Engineer: The target is 60S ribosomal protein L26 from Cryptophyceae, possibly one domain of it: MKFSHQITRSKRKNRKKFSKSSSCERRRKMVSPLSKDLKIKYNVSSVPIRKEDEVQIIRGSFKGKRGKIVQCHRKNFHIFIDKIINAKTSKNSSYVPISPSNVIVTGINLNHDRKIFFSKKMSL

The starting binder is a nanobody, numbered sequentially like the target: QVQLQESGGGLVQAGGSLRLSCAASGSSISDAFPGWYRQAPGKQREFVAISIDDKANYAGSVKGRFTISRDNAKNTVYLQMNSLEPEDTAVYYCNVLEGIDEYWGQGTQVTVSA

The predicted pose of the binder on its target:
Amino acid sequence: MKFSHQITRSKRKNRKKFSKSSSCERRRKMVSPLSKDLKIKYNVSSVPIRKEDEVQIIRGSFKGKRGKIVQCHRKNFHIFIDKIINAKTSKNSSYVPISPSNVIVTGINLNHDRKIFFSKKMSL
Amino acid sequence: QVQLQESGGGLVQAGGSLRLSCAASGSSISDAFPGWYRQAPGKQREFVAISIDDKANYAGSVKGRFTISRDNAKNTVYLQMNSLEPEDTAVYYCNVLEGIDEYWGQGTQVTVSA
Repeated sequence: MKFSHQITRSKRKNRKKFSKSSSCERRRKMVSPLSKDLKIKYNVSSVPIRKEDEVQIIRGSFKGKRGKIVQCHRKNFHIFIDKIINAKTSKNSSYVPISPSNVIVTGINLNHDRKIFFSKKMSL
Repeated sequence: QVQLQESGGGLVQAGGSLRLSCAASGSSISDAFPGWYRQAPGKQREFVAISIDDKANYAGSVKGRFTISRDNAKNTVYLQMNSLEPEDTAVYYCNVLEGIDEYWGQGTQVTVSA
């Protein structure tokens, strides 16, 4: 089962029950623009964010810093980036939640799913 | 680790052709994204071509003139360069992306005379 609150995985039933608004908005929010160089290289303007992608923060207190994505929270529309931490407590540091809209992708983790994504996007 | 060796560079007149080769060792390119970059003197390294499975993408300045191909059995990637122009003069680098790791060759000089 793909989703705990949806027992069926039928494409036809999903089209009937859901408008494009909510699901499309969530998918759009978990997408980040590629750097200029990567846009030219892959002929794609943006990519769904994945763990282990390299990003640069373009907005906020950590603007200009780079790091590798260690976790994605799609429900909260947050990503956590290596070395971007709250060091407010002396004992523990926690990762700063960052919005995908505040980063650009500078390095791609090329696993099987990514190969498929780029292969399809480049042919369109 | 993956090691890349470029070859096939040289001097050619405008309108001529060259074929660059990049032999990989240490890992197979069949599951990787091999590509070519170039760097002219005093300029930044720029993208030329990339091979993704059975597809390719090219920089606009070389599209239609350059063709990337690969031979997975020989673990080698090629760049066929046709209709060469003086602006194509640069050191050409082979690049292979495998997972999160990016590998570069030492480069081969291509010089196109007017």

Where do they meet?

Analyst: The binder's framework and CDR2 cover the target's helical Ile40, Lys41 and Tyr42. CDR1 and CDR2 reach a helical stretch from target Lys115 to Ser123, while CDR3 lies along the loop carrying target Asn109 and Leu110. All structures and outcomes here are computed predictions about the interface, not measurements.

Engineer: What does N57T+G99H do?

Analyst: The modelled interaction gets much weaker. In CDR2, Asn57 originally hydrogen-bonds to the backbone of target Ile40 and Lys41 and rests against target Met122. In CDR3, Gly99 makes a backbone-to-backbone hydrogen bond with target Leu110. The variant cannot be placed reliably, so the fate of those bonds is unknown.

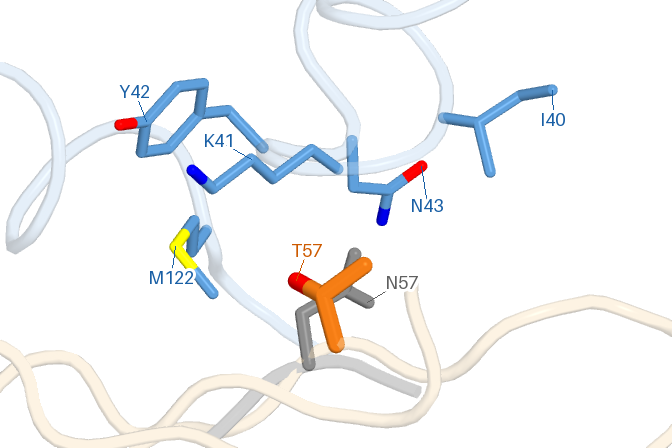
N57T near target Ile40, Lys41 and Met122, with the old side chain gray, the new one orange and target residues blue. In every panel, a dashed line is a polar contact in that particular model; the text follows the consensus of the predictions, so the two can differ.

Engineer: And F33W+A56T?

Analyst: It scores below the incumbent, still the starting design. Phe33 in CDR1 lies against target Leu110 and Lys115, while Ala56 in CDR2 only grazes target Met122. Both replacements are bulkier and might crowd the interface, but no dependable pose emerges to show it.

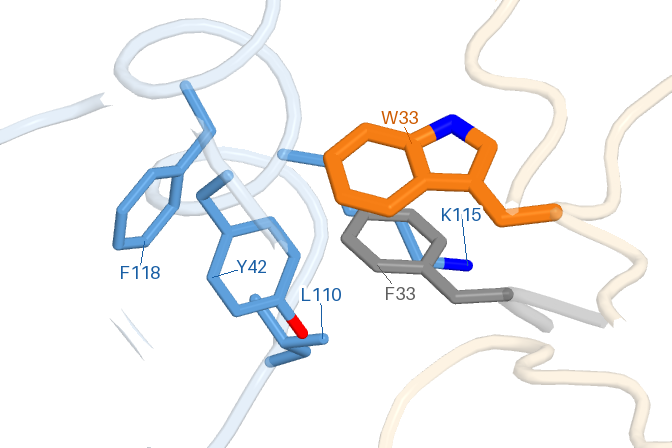
F33W with target Tyr42, Leu110, Lys115 and Phe118.

Engineer: How does I50L+I100V fare?

Analyst: The predicted effect is neutral, so the incumbent stays. Leu50 in CDR2 keeps isoleucine's contacts with target Lys41 and Tyr42 and adds Met122. Val100 in CDR3 touches target Asn109 as Ile100 does. These similar hydrocarbon side chains seem to do much the same job.

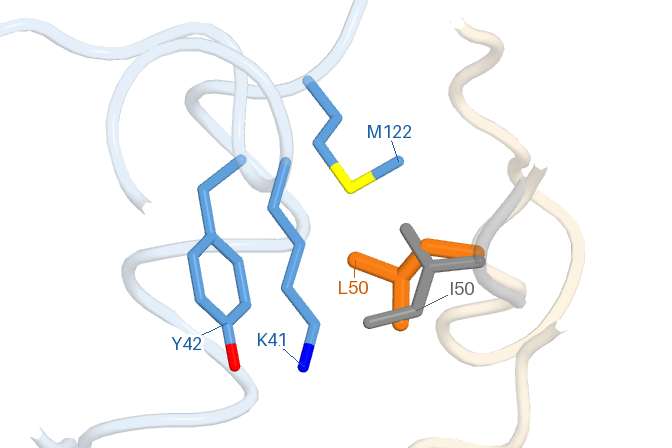
I50L beside target Lys41, Tyr42 and Met122.

Engineer: What about F33T+N57G?

Analyst: It scores about level with the incumbent and is not kept. Thr33 holds target Leu110 but lets go of Lys115, and Gly57 gives up asparagine's hydrogen bonds. At target Lys115, binder Asp31 loses its salt bridge while binder Ile52 gains contact. That may compensate a little, but the contacts don't fully explain the tie.

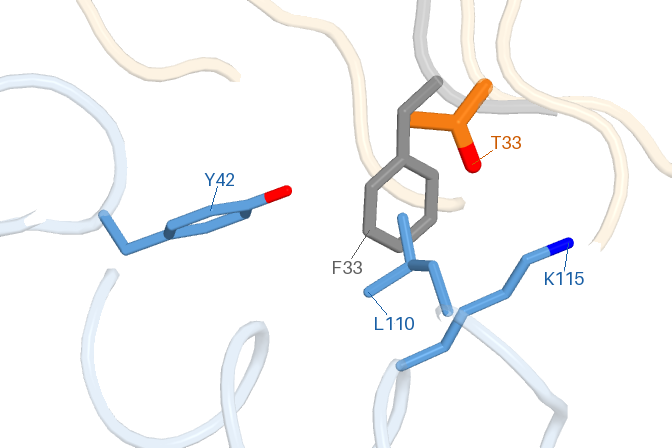
F33T with target Tyr42, Leu110 and Lys115.

Engineer: What happens with F33Y+G99I?

Analyst: The pair is predicted to weaken binding sharply. Tyrosine adds a hydroxyl to the ring lying on target Leu110 and Lys115, and isoleucine puts a branched side chain where glycine bonds to the target backbone. Either could interfere, but the variant's placement is too uncertain to tell.

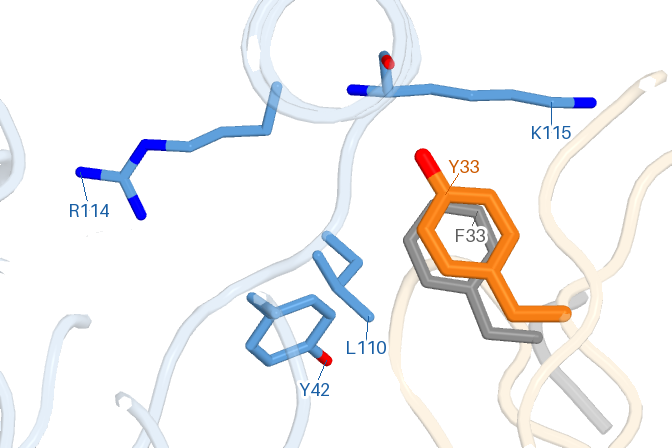
F33Y among target Tyr42, Leu110, Arg114 and Lys115.

Engineer: And D53Y+N57F, both in CDR2?

Analyst: This scores far below the incumbent. Asp53 only brushes target Lys115 and Ser119, whereas Asn57 makes hydrogen bonds that a phenylalanine side chain cannot. No reliable pose results. Since glycine at 57 is tolerated alongside F33T, added bulk may matter more than the missing bonds.

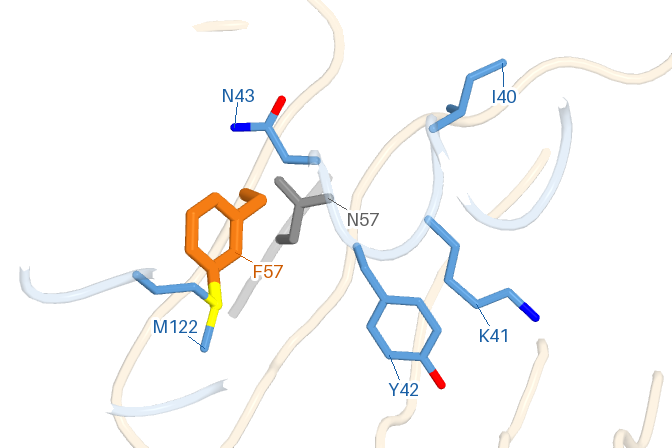
N57F near target Ile40, Lys41, Tyr42 and Met122.

Engineer: What does L97E+I100R do in CDR3?

Analyst: The modelled interaction gets stronger, and this becomes the incumbent. Leu97 offers only packing against target Leu110. Glu97 keeps that and adds a salt bridge to target Lys41 and a hydrogen bond to target Tyr42. Arg100 retains the contact with target Asn109 and forms a salt bridge with target Glu54. Each new charge finds its opposite, which plausibly explains the gain, though their shares can't be separated.

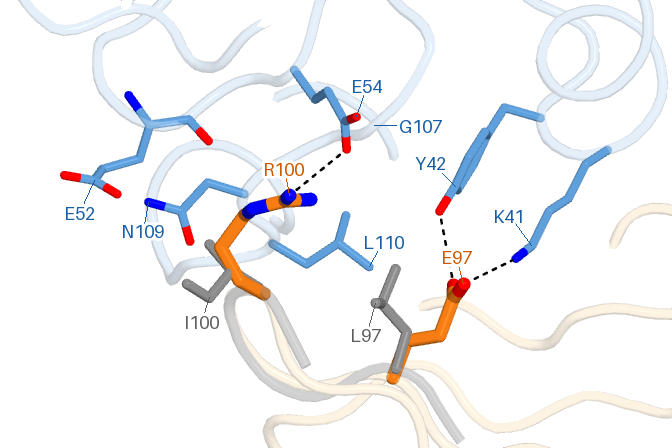
L97E and I100R with target Lys41, Tyr42, Glu54, Asn109 and Leu110.

Engineer: From there, how does F33K+I50M score?

Analyst: Far below the incumbent. Phe33 now nestles among target Tyr42, Leu110, Lys115 and Phe118, and Ile50 lies against target Lys41 and Tyr42. Lysine would bring positive charge into a largely hydrophobic patch beside another lysine, and methionine is more flexible than isoleucine. Without a trustworthy pose, these remain possible causes.

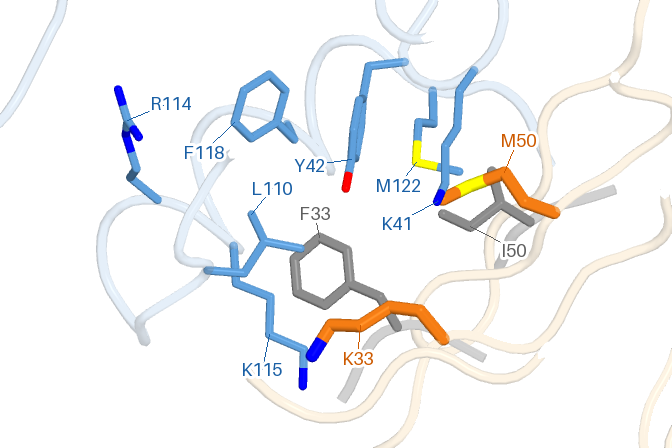
F33K and I50M with target Lys41, Tyr42, Leu110, Lys115 and Phe118.

Engineer: What about N57I+G99T?

Analyst: The predicted effect is strongly negative. Both positions hydrogen-bond to the target backbone in the incumbent, and both receive side chains that branch close to the main chain. That shape may hinder a close approach, although the model settles on no clear arrangement.

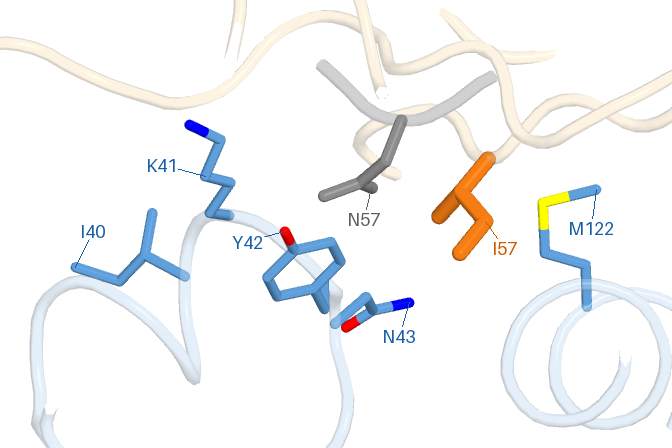
N57I beside target Ile40, Lys41, Tyr42 and Met122.

Engineer: And E98R+G99D?

Analyst: It is predicted to weaken binding. Glu98 in CDR3 has no consistent target contact, and Arg98 only skims target Leu110. Asp99 preserves the backbone bond to that leucine, so the contacts don't explain the decline. A positive charge at 98 may be unwelcome near target Lys115.

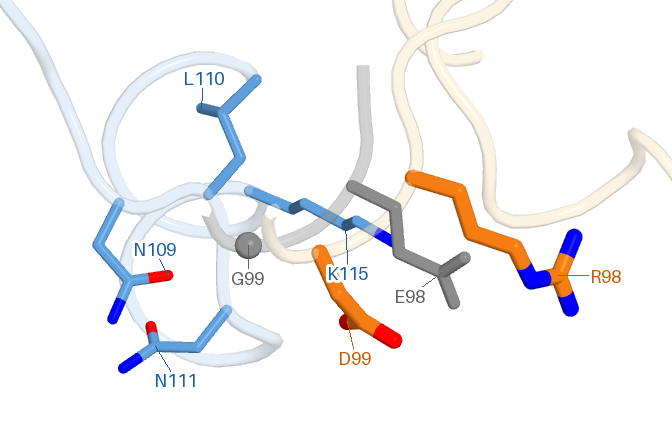
E98R and G99D with target Asn109, Leu110, Asn111 and Lys115.

Engineer: How does F33R+I52S compare?

Analyst: The modelled interaction gets far weaker. Ile52 in CDR2 rests on target Tyr42, Phe118 and Met122, sharing the aromatic pair with binder Phe33. A charged arginine and a small polar serine would probably cover this hydrophobic surface poorly, but there is no credible pose to inspect.

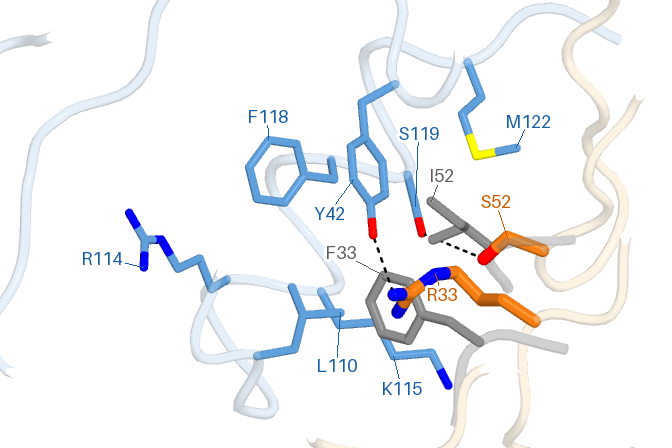
F33R and I52S among target Tyr42, Leu110, Lys115, Phe118 and Met122.

Engineer: What comes of A56G+E98D?

Analyst: It scores above the incumbent and replaces it. Gly56, like alanine, hardly meets target Met122. Asp98 forms a salt bridge with target Lys115 that the longer glutamate lacks, while binder Lys55 loses a hydrogen bond to the backbone of target Ser119. Better placement of the same charge is a likely explanation, though glycine's flexibility may contribute.

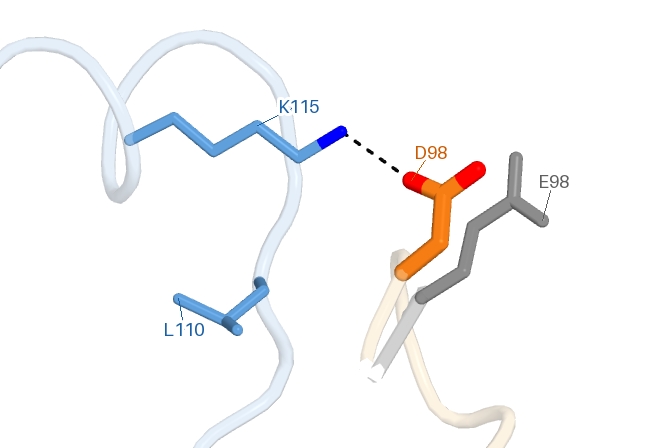
E98D with target Leu110 and Lys115.

Engineer: And I50F+E97R?

Analyst: The predicted effect is negative. Arg97 gives up glutamate's bonds to target Lys41 and Tyr42 and puts positive charge beside that lysine, though it reaches target Leu110 and hydrogen-bonds to the backbone of target Ile108. Phe50 adds contact with target Leu110, but binder Phe33 loses target Tyr42 and Phe118. New polar contacts from binder Asp53 and Lys55 apparently cannot offset the repulsion and lost packing.

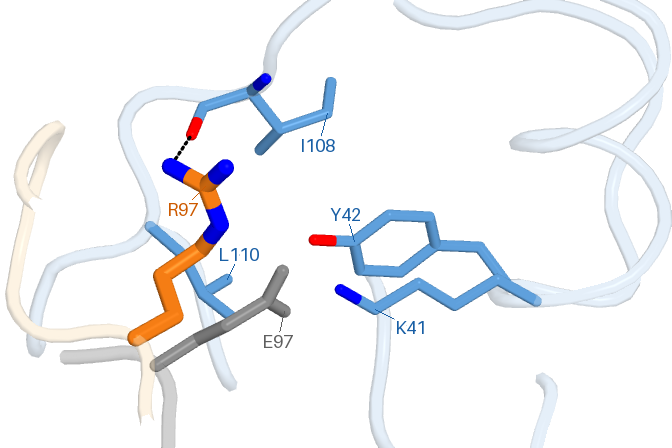
E97R near target Lys41, Tyr42, Ile108 and Leu110.

Engineer: What does F33L+I50Y give?

Analyst: It scores below the incumbent. The nanobody adopts a different pose, with both residues leaving their partners around target Tyr42. Leu33 and Tyr50 instead touch target Lys36 and Ile104, and Tyr50 also meets target Ser35. The shift suggests that these positions together help determine where the binder sits.

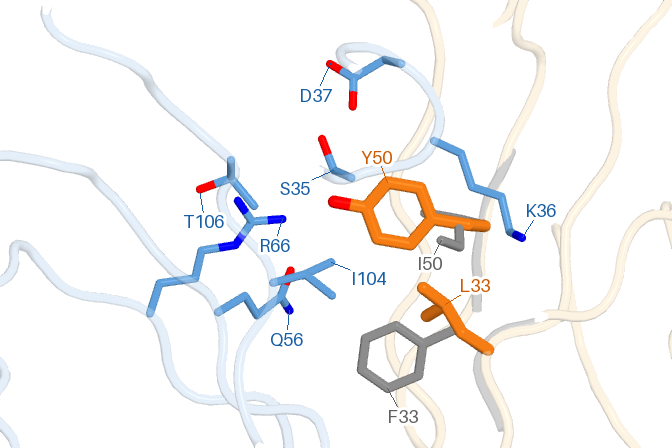
F33L and I50Y near target Ser35, Lys36 and Ile104, with the old binder laid onto the new pose.

Engineer: How about G56A+N57D?

Analyst: This is predicted to weaken binding greatly. Position 56 regains its starting alanine, while Asp57 keeps asparagine's shape but cannot normally donate a hydrogen bond from its side chain. Negative charge facing the backbone carbonyls of target Ile40 and Lys41 could be costlier than an empty space, though the pose is too uncertain to confirm it.

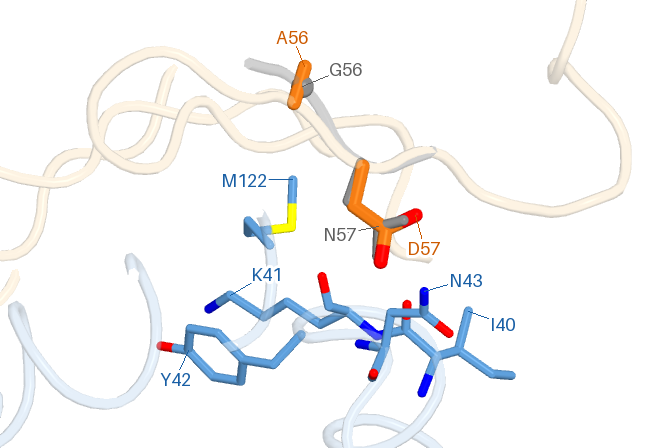
G56A and N57D near target Ile40, Lys41 and Met122, with the variant laid onto the earlier design's pose.

Engineer: What does D53F+K55Y do?

Analyst: The modelled interaction gets stronger, making this the incumbent. Phe53 trades aspartate's hydrogen bond to target Ser119 for packing against that serine and target Lys115. Tyr55 keeps lysine's contact with target Met122 and extends to target Ser123. Together, the rings probably cover the helix face better than the charged side chains do.

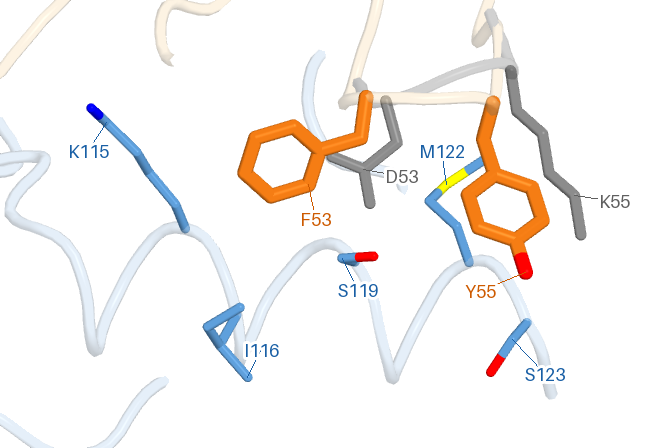
D53F and K55Y with target Lys115, Ser119, Met122 and Ser123.

Engineer: And Y55F+G99K?

Analyst: The predicted effect is essentially nil, and the incumbent stands. Phe55 contacts target Met122 and Ser123 just as tyrosine does, suggesting the hydroxyl is dispensable. Lys99 maintains the backbone bond to target Leu110, so glycine is not the only residue that fits there.

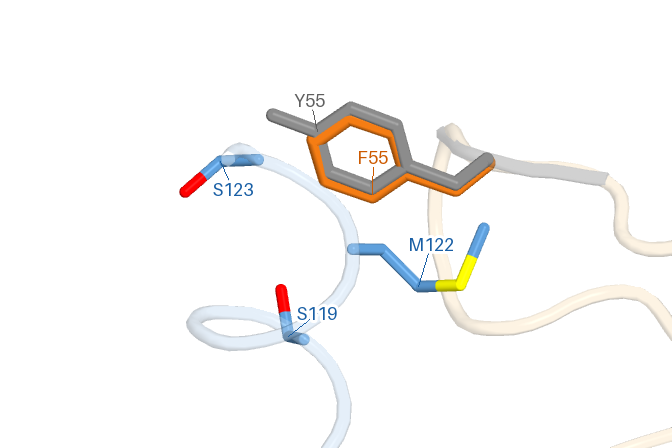
Y55F beside target Ser119, Met122 and Ser123.

Engineer: Which design comes out best overall?

Analyst: The one carrying D53F+K55Y+A56G+L97E+E98D+I100R: QVQLQESGGGLVQAGGSLRLSCAASGSSISDAFPGWYRQAPGKQREFVAISIFDYGNYAGSVKGRFTISRDNAKNTVYLQMNSLEPEDTAVYYCNVEDGRDEYWGQGTQVTVSA

It scores far above the start, with moderate confidence in its predicted interface.

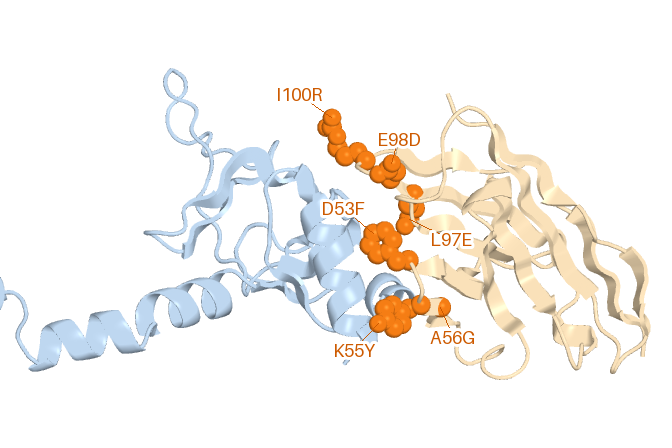
The final complex, with the target pale blue, the binder pale orange and side chains that differ from the start as orange spheres.

Engineer: So what does this target want from a binder?

Analyst: The predictions favor hydrophobic packing flanked by matched charges. Binder Phe33, Ile50 and Ile52 cover the patch around target Tyr42, Leu110 and Phe118, while framework Tyr37 and Phe47 hold target Lys41. Leucine also serves at 50, and aromatic rings at 53 and 55 suit the helix from target Lys115 to Ser123.

In CDR3, they favor Glu97 facing target Lys41 and Tyr42, Asp98 facing target Lys115, and Arg100 by the target's acidic residues. That arginine's final partner is target Glu52 rather than Glu54, with target Lys68 close enough to repel it, so its placement is less settled. Asn57 and Gly99 provide hydrogen bonds to the target backbone, although glycine at 57 and lysine at 99 each appear in a neutral pair. The favored design also has glycine at 56.

Because the edits come in pairs, the warnings are tentative. The predictions argue against positive charge at 33, 97 or 98, larger rings at 33, aromatics at 50, serine at 52, branched, bulky or acidic side chains at 57, and histidine, isoleucine or threonine at 99.